# An antibody Fv against Immunity protein 50

The starting design was an antibody Fv set against the strands and neighbouring loops of Immunity protein 50 from Bacillales, possibly a single domain of that protein.

Target sequence: MFIQFDEYELLKLFESEPVTIGEKEAGVFIYSKTDSFGFKLVMTFSIYEKECSLSLNHHSYETPIFDVKLKDVERISCNYKQLKIQRNNSEKCIEAIFKPNFSLNILNL

Starting design: VH: EVQLVESGGGLVQPGGSLRLSCAASGFSSRFTLLNWVRQAPGKGLEWVSYIFIAIRYKYYADSVKGRFTISRDNAKNSLYLQMNSLRAEDTAVYYCAREYIDLFTDDGGYYIDYWGQGTLVTVSS VL: DIVMTQSPLSLPVTPGEPASISCRSSQSLLIRSGNYGLDWYLQKPGQSPQLLIYLASKRDSGVPDRFSGSGSGTDFTLKISRVEAEDVGVYYCMQNLKGYTFGQGTRLEIK

Structure prediction before any mutation:
Amino acid sequence: MFIQFDEYELLKLFESEPVTIGEKEAGVFIYSKTDSFGFKLVMTFSIYEKECSLSLNHHSYETPIFDVKLKDVERISCNYKQLKIQRNNSEKCIEAIFKPNFSLNILNL
Amino acid sequence: EVQLVESGGGLVQPGGSLRLSCAASGFSSRFTLLNWVRQAPGKGLEWVSYIFIAIRYKYYADSVKGRFTISRDNAKNSLYLQMNSLRAEDTAVYYCAREYIDLFTDDGGYYIDYWGQGTLVTVSS
Amino acid sequence: DIVMTQSPLSLPVTPGEPASISCRSSQSLLIRSGNYGLDWYLQKPGQSPQLLIYLASKRDSGVPDRFSGSGSGTDFTLKISRVEAEDVGVYYCMQNLKGYTFGQGTRLEIK
Repeated sequence: MFIQFDEYELLKLFESEPVTIGEKEAGVFIYSKTDSFGFKLVMTFSIYEKECSLSLNHHSYETPIFDVKLKDVERISCNYKQLKIQRNNSEKCIEAIFKPNFSLNILNL
Repeated sequence: EVQLVESGGGLVQPGGSLRLSCAASGFSSRFTLLNWVRQAPGKGLEWVSYIFIAIRYKYYADSVKGRFTISRDNAKNSLYLQMNSLRAEDTAVYYCAREYIDLFTDDGGYYIDYWGQGTLVTVSS
Repeated sequence: DIVMTQSPLSLPVTPGEPASISCRSSQSLLIRSGNYGLDWYLQKPGQSPQLLIYLASKRDSGVPDRFSGSGSGTDFTLKISRVEAEDVGVYYCMQNLKGYTFGQGTRLEIK
């Protein structure tokens, strides 16, 4: 089993191609986007390991402002302003909002 | 200032085992691959393996698959290479190398920008 | 595996003169950003390798501008506009698309 996601929808939300680690078939992707304040949201996932991390970064900090690691990820989905990361217990997810600025809803973990 | 210091090299007989260590410091980015690269005496460079820090992913050269295991101790900031079933052709200087992933430019590139001093592994009867 | 072939393997150069090293890959090194996954390293005598050029043409921080990289597809070149004594060593190209593979190395020596 592997993480379900749509490359086209992620490209529309992140507005950039992902960085891949190894061959594309290895299924390890890094998507990132920088907001107008210089904060960079980075989503890293392995479709076969079913792991996803989400971090918020800024060049002024040596470490991420936050760094959330999720296991047992089933689906990564999005629309034009929002990213959802869903685990096997489908009622709980992490939500990242891209507009107007980055914000994160982690209460449903 | 990135620093990478390898240790654990030595003389071992064919079929033996050896564990290399790399103490890594001076970088905080999670978007890093840690590599082992080797160089047989008088020969060129040969990539061996890398491990991704941010998420569980490892990759190996075909010549070492099934014999070598790369691992990392996050608490100690240490990289390891467990080498089993060693052969004469594994004789080399083994380098630990940091590979940076640049997420702040549109170039989309990553590259090995720091190398350790190397540690010598000799496999002979 | 992507095979990397360098030429020449030995390059004696008079100080102050230009040098050129060729690297050919068995398949295209184009990445999705439109750059090429081709890096150049220098290993000076008795030292570890050091990065010179990444993405075929970009100089690493602190690398003198007499070093330049170019090329596309499968054919890449490292040029040194004026060789200095400190440039002695073995130059390697490396692809980073599919596993990593190095060229055989080019030994640059002063005549």

All structures and binding changes here came from computational prediction, not the lab. Numbering runs sequentially along each chain, and residues without a VH or VL label belong to the target.

VH made most of the contacts. Its CDR-H2 spread from Ile21 and Val28 across Thr44 to the acidic pair Glu49 and Glu51. CDR-H3 lay against Ile30, Lys40 and Val42, CDR-H1 reached Glu62 and Asp67, and VL touched Glu23. Each variant was compared with its parent, the best design up to that point.

## 1. VH tyrosine 50 to phenylalanine

VH Tyr50, in CDR-H2, only grazed Ile21 and Gly22. It seemed that removing its hydroxyl was inconsequential for predicted binding, and the parent stood. The phenylalanine packed against Ile21, while VH Arg56 came near the like-charged Lys71. The hydroxyl apparently contributed little.

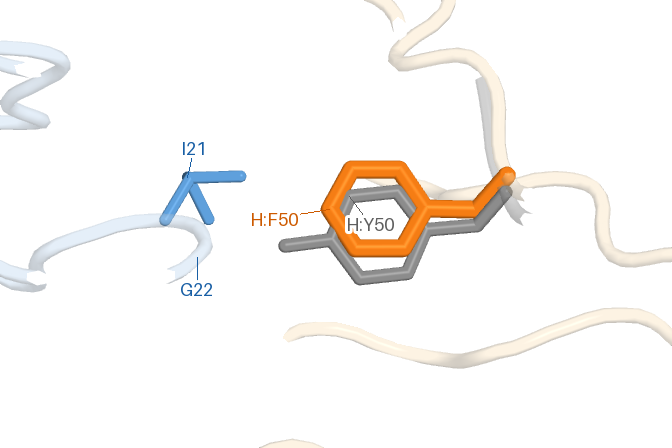
VH tyrosine 50 to phenylalanine beside Ile21 and Gly22, with the old side chain gray, the new one orange and target residues blue. Each close-up shows one of several predicted models, with close polar atoms joined by dashes; a bond that most other predictions lack is treated as absent in the text.

## 2. VH phenylalanine 104 to tryptophan

VH Phe104, in CDR-H3, rested on Lys40. Taken alone, the tryptophan variant was predicted to bind more tightly, and it became the parent. The indole kept Lys40 and also reached Asn57, His58 and His59. Its broader face probably covered surface that the smaller ring had left open.

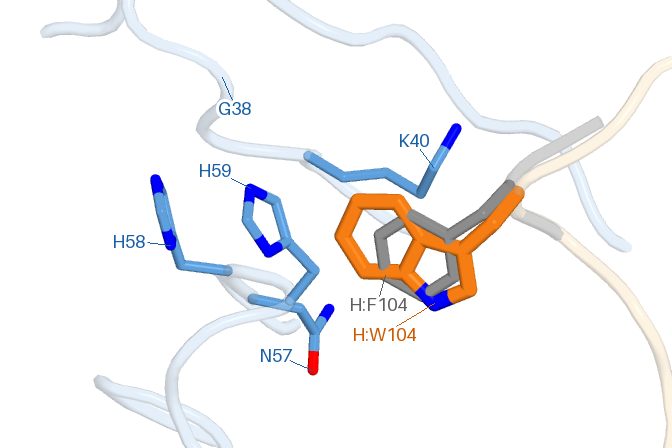
VH phenylalanine 104 to tryptophan with Lys40, Asn57, His58 and His59.

## 3. VH isoleucine 55 to leucine

VH Ile55, in CDR-H2, packed against the strand residues Thr44, Phe45, Glu51 and Cys52. This edit tended to leave modelled binding alone and was not kept. Leucine traded Cys52 for Ser46 and held the rest, suggesting that either aliphatic shape suited the site.

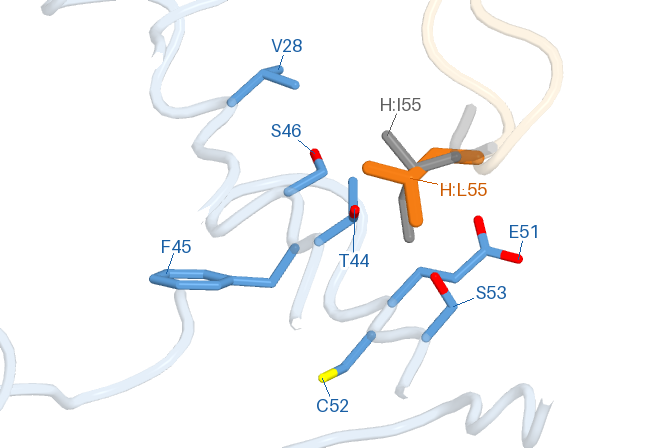
VH isoleucine 55 to leucine among Thr44, Phe45, Ser46, Glu51 and Cys52.

## 4. VH alanine 54 to leucine

VH Ala54, also in CDR-H2, touched Thr44. Leucine, placed in the parent, appeared favorable to predicted binding and was carried forward. It packed on Thr44 and Ser53, and its backbone hydrogen-bonded to Lys69, as the alanine's had in the starting design. Filling space over the strands probably outweighed packing lost elsewhere, at Ile30, Phe45 and Asp67.

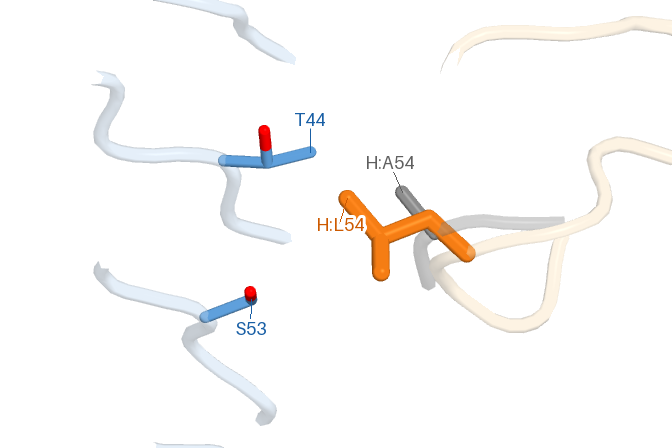
VH alanine 54 to leucine next to Thr44 and Ser53.

## 5. VH tyrosine 57 to isoleucine

VH Tyr57, in CDR-H2, covered the nonpolar Ile21, Ala26 and Val28. The isoleucine variant was predicted to bind less tightly than the parent and was dropped. It kept Val28 but exchanged the others for Ser46 and Glu49, and VH Arg56 lost its salt bridge to Glu49. The ring's reach was probably needed to span this patch.

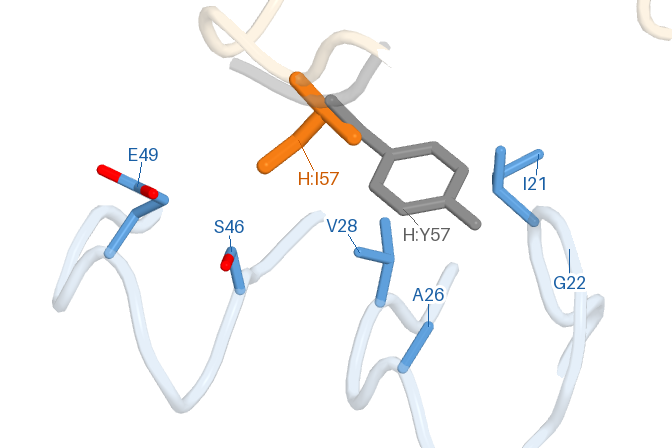
VH tyrosine 57 to isoleucine near Ile21, Ala26, Val28, Ser46 and Glu49.

## 6. VH isoleucine 55 to histidine

In this parent, VH Ile55 lay against Thr44, Ser46, Glu51 and Cys52. Histidine tended to worsen computed binding, so isoleucine stayed. The ring hydrogen-bonded to Glu51 and the Thr44 backbone, but VH Arg56 lost its backbone bond to Glu51 and its packing on Glu49. The new bonds may not have repaid the cost of burying a polar ring and disturbing its neighbour.

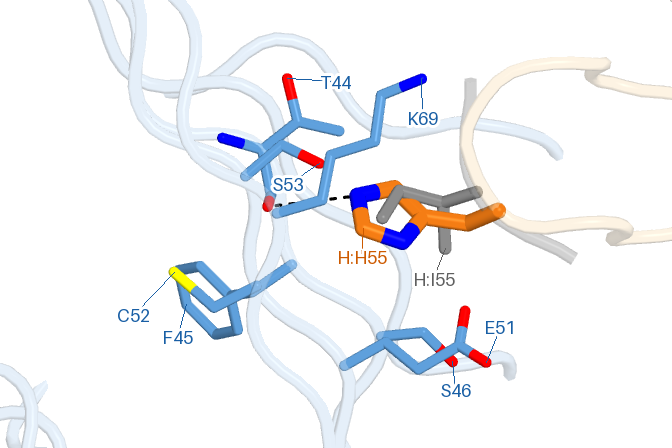
VH isoleucine 55 to histidine among Thr44, Phe45, Ser46, Glu51 and Cys52.

## 7. VL lysine 98 to arginine

VL Lys98, in CDR-L3, leaned on Glu23 in a target loop. The edit seemed to make no difference to predicted binding and was set aside. Arginine added a salt bridge to Glu23, but an ion pair at the rim may gain little over the same charges surrounded by water.

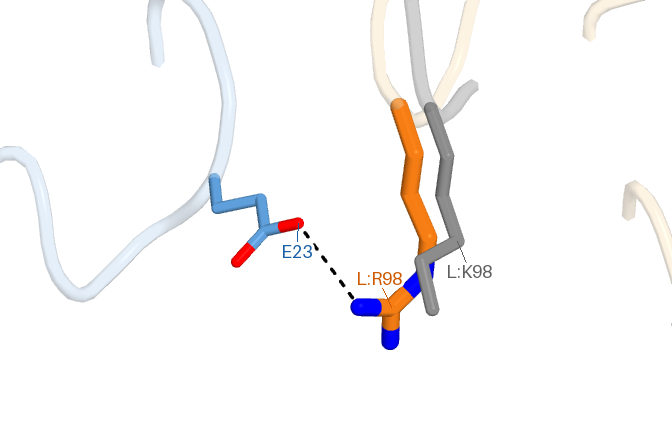
VL lysine 98 to arginine beside Glu23.

## 8. VH arginine 56 to serine

VH Arg56, in CDR-H2, formed salt bridges with Glu49 and Glu51 and a backbone hydrogen bond to Glu51. The serine variant was expected to bind about as tightly, leaving the parent in place. Serine kept the backbone bond and added a side-chain bond to Glu51, while nearby VH residues gained packing on Ile21, Ile30 and Phe45. These gains may have offset the lost salt bridges.

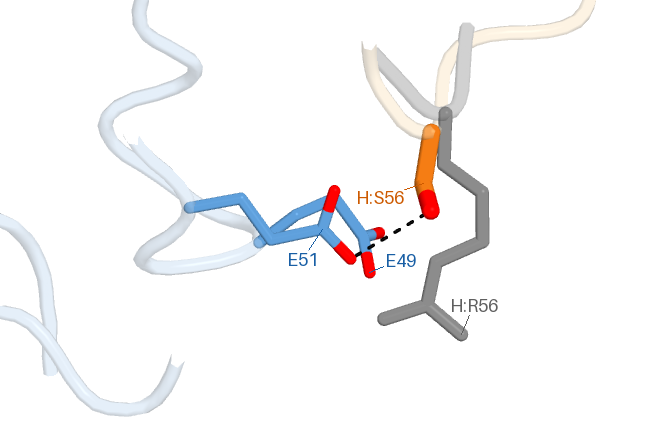
VH arginine 56 to serine with Glu49 and Glu51.

## 9. VH tyrosine 110 to arginine

VH Tyr110, in CDR-H3, packed on Val19 and Ile21 and hydrogen-bonded to the Thr20 backbone. Arginine tended to leave modelled binding where it was and was not adopted. It preserved the hydrogen bond without the packing, while VH Tyr50 and VH Tyr57 picked up contacts with Gly22. The ring therefore looked dispensable.

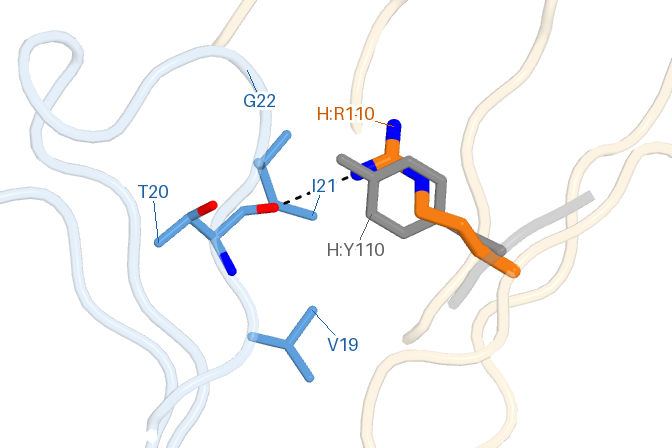
VH tyrosine 110 to arginine along Val19, Thr20, Ile21 and Gly22.

## 10. VH tryptophan 104 to isoleucine

VH Trp104 lay across Lys40, Asn57, His58 and His59. Isoleucine appeared unfavorable to predicted binding, and tryptophan remained. The shorter side chain only brushed Lys40 and lost the others. Together with the phenylalanine comparison, this suggested that the site rewarded a broad aromatic surface more than hydrophobicity alone.

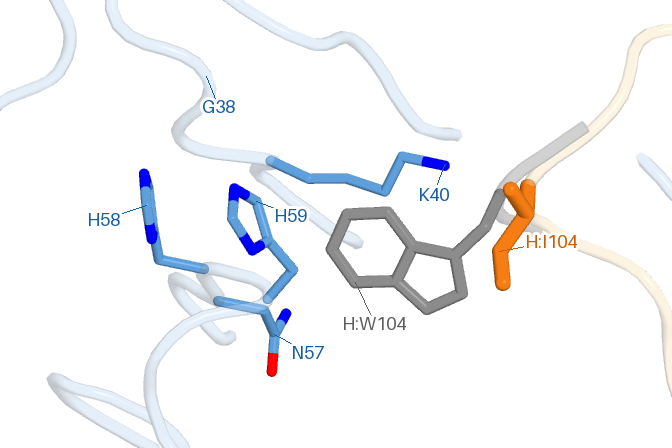
VH tryptophan 104 to isoleucine with Lys40, Asn57, His58 and His59.

## 11. VH leucine 103 to arginine

VH Leu103, in CDR-H3, packed on Ile30 and Val42, with its backbone hydrogen-bonded to Lys40. The arginine variant was predicted to bind far less tightly and was discarded. The backbone bond survived, but the packing did not. A charged group was probably a poor match for this nonpolar strand surface, especially beside the positive Lys40.

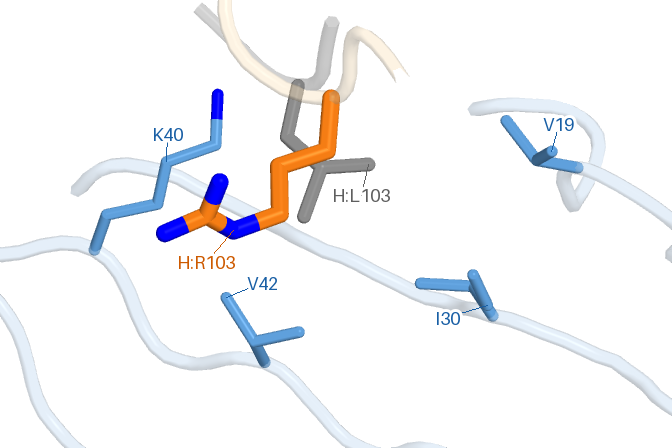
VH leucine 103 to arginine near Ile30, Lys40 and Val42.

## 12. VH serine 28 to lysine

VH Ser28, in CDR-H1, had bonded to the Glu62 backbone at the start but made no lasting target contact in this parent. Lysine tended to improve computed binding, and this variant became the parent. It only skimmed Glu62, while VH Ile55 shifted from Ser46 to Phe45. Attraction to the acidic Glu62 was plausible, but the contacts did little to explain the gain.

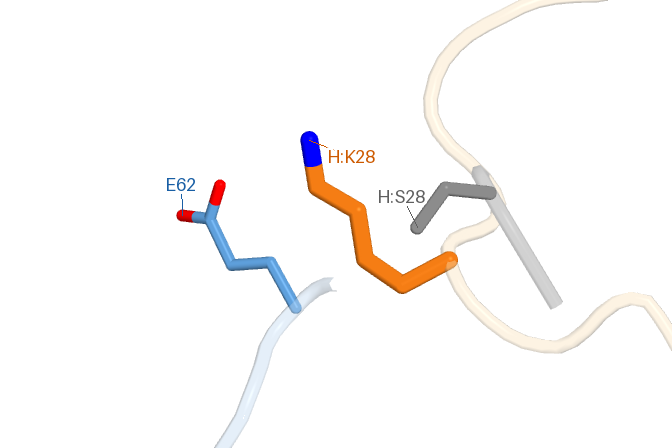
VH serine 28 to lysine beside Glu62.

## 13. VH arginine 30 to glutamine

VH Arg30, in CDR-H1, made a salt bridge with Asp67. The edit seemed inconsequential for predicted binding and was not kept. Glutamine made only glancing contact with Ser55, Pro64 and Asp67. The salt bridge had perhaps been worth little because Lys69, close to the arginine in the starting design, opposed its charge.

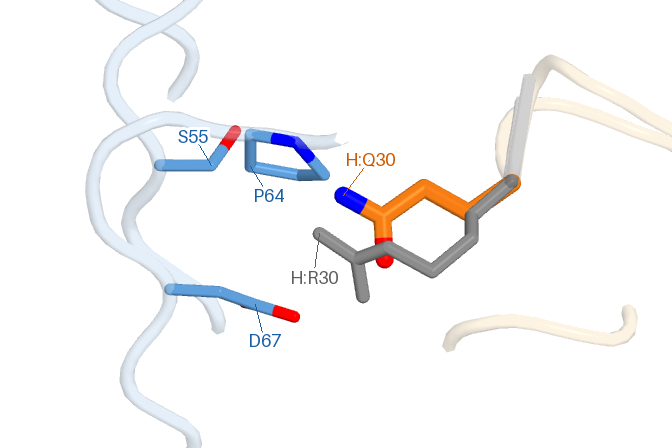
VH arginine 30 to glutamine near Ser55, Pro64 and Asp67.

## 14. VH lysine 28 to asparagine

VH Lys28 was in faint contact with Glu62. Taken alone, the asparagine variant was expected to bind less tightly, so lysine stayed. Asparagine hydrogen-bonded to the Glu62 backbone, and VH Ile55 moved back from Phae45 to Ser46. With both serine and asparagine trailing lysine, charge or length probably mattered more here than a hydrogen bond.

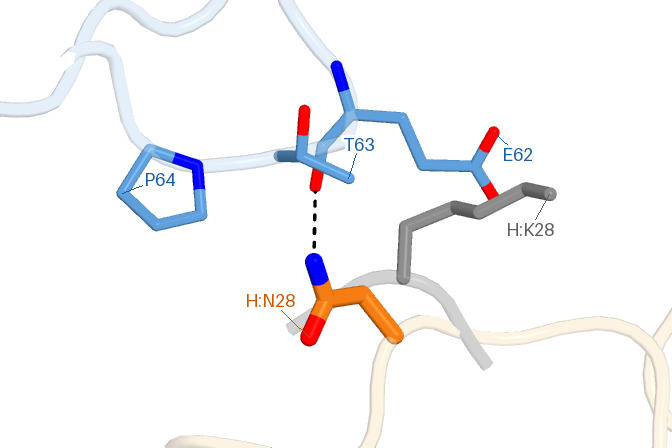
VH lysine 28 to asparagine with Glu62, Thr63 and Pro64.

## 15. VH phenylalanine 31 to tryptophan

VH Phe31, in CDR-H1, sat on Val42. Tryptophan tended to leave modelled binding unchanged, and the parent was retained. The indole kept Val42, reached Ile30 and Asn57, and hydrogen-bonded to Thr44. There was room for it, but the contacts did not reveal why it brought no gain.

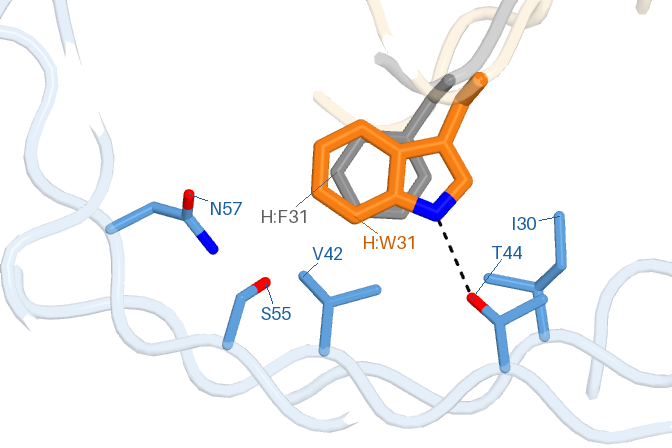
VH phenylalanine 31 to tryptophan among Ile30, Val42, Thr44 and Asn57.

## 16. VH isoleucine 55 to arginine

VH Ile55 now rested on Thr44, Phe45, Glu51 and Cys52. Arginine appeared strongly unfavorable to predicted binding and was rejected. The complex could not be placed reliably, so there were no new contacts to read. Given that leucine was tolerated and histidine cost binding in the predictions, a long, charged side chain probably did not fit, even beside Glu51.

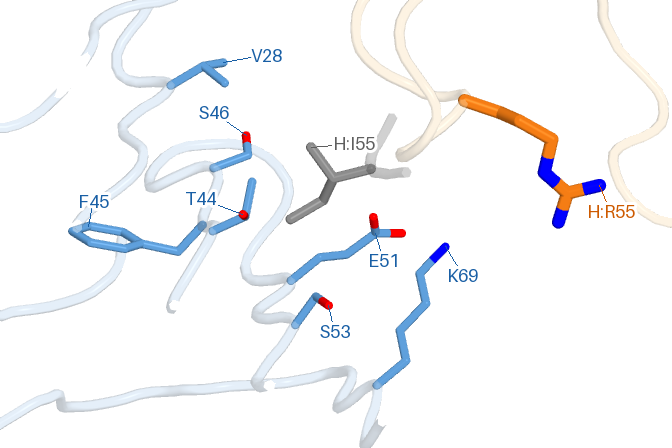
VH isoleucine 55 to arginine, laid onto the parent's pose, near Thr44, Phe45, Ser46 and Glu51.

## 17. VH phenylalanine 31 to tyrosine

VH Phe31 still had Val42 as its partner. The tyrosine variant was predicted to bind about as tightly as the parent and was not carried forward. It kept Val42 and added a hydrogen bond to Ser55. Every aromatic tried here covered Val42, which may have been all the position required.

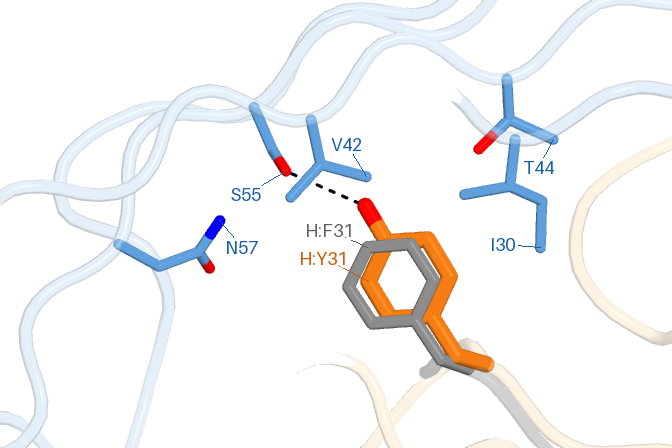
VH phenylalanine 31 to tyrosine with Val42, Thr44 and Ser55.

## The final design

The best design came from variant 12 and carried three VH edits: serine 28 to lysine, alanine 54 to leucine and phenylalanine 104 to tryptophan. It was predicted to bind far better than the start, with moderate confidence in the modelled interface.

Final design: VH: EVQLVESGGGLVQPGGSLRLSCAASGFKSRFTLLNWVRQAPGKGLEWVSYIFILIRYKYYADSVKGRFTISRDNAKNSLYLQMNSLRAEDTAVYYCAREYIDLWTDDGGYYIDYWGQGTLVTVSS VL: DIVMTQSPLSLPVTPGEPASISCRSSQSLLIRSGNYGLDWYLQKPGQSPQLLIYLASKRDSGVPDRFSGSGSGTDFTLKISRVEAEDVGVYYCMQNLKGYTFGQGTRLEIK

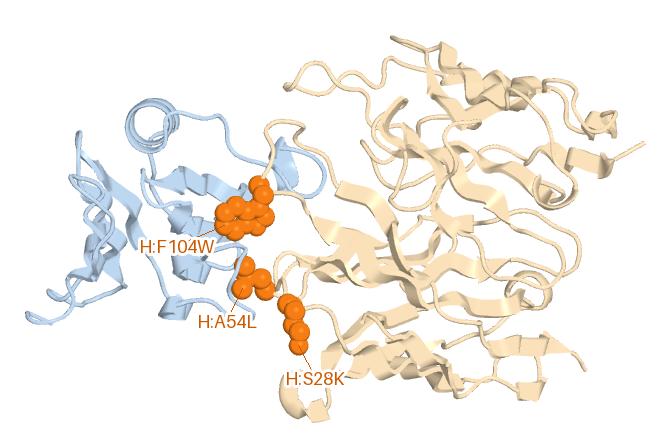
The final complex, with the target pale blue, the binder pale orange and side chains that differ from the start as orange spheres.

## What the target wants

The predictions favored close packing over the target's strands. That meant leucine at VH 103 on Ile30 and Val42, leucine at VH 54 on Thr44 and Ser53, and isoleucine or leucine at VH 55. They also favored tyrosine at VH 57 across Ile21, Ala26 and Val28, and tryptophan at VH 104 from Lys40 to His59. Any of the aromatics tried served at VH 31. VH Phe52 and VH Ile101 also packed in the final interface but were never varied.

Charge was favored at VH 28, where lysine near Glu62 was preferred for uncertain reasons. Salt bridges at VH 30, VH 56 and VL 98 made little predicted difference, and extra hydrogen bonds were no guide to improvement. The predictions argued most strongly against arginine at VH 55 or VH 103, and also against histidine at VH 55, asparagine at VH 28, and replacing the ring at VH 57 or VH 104 with isoleucine.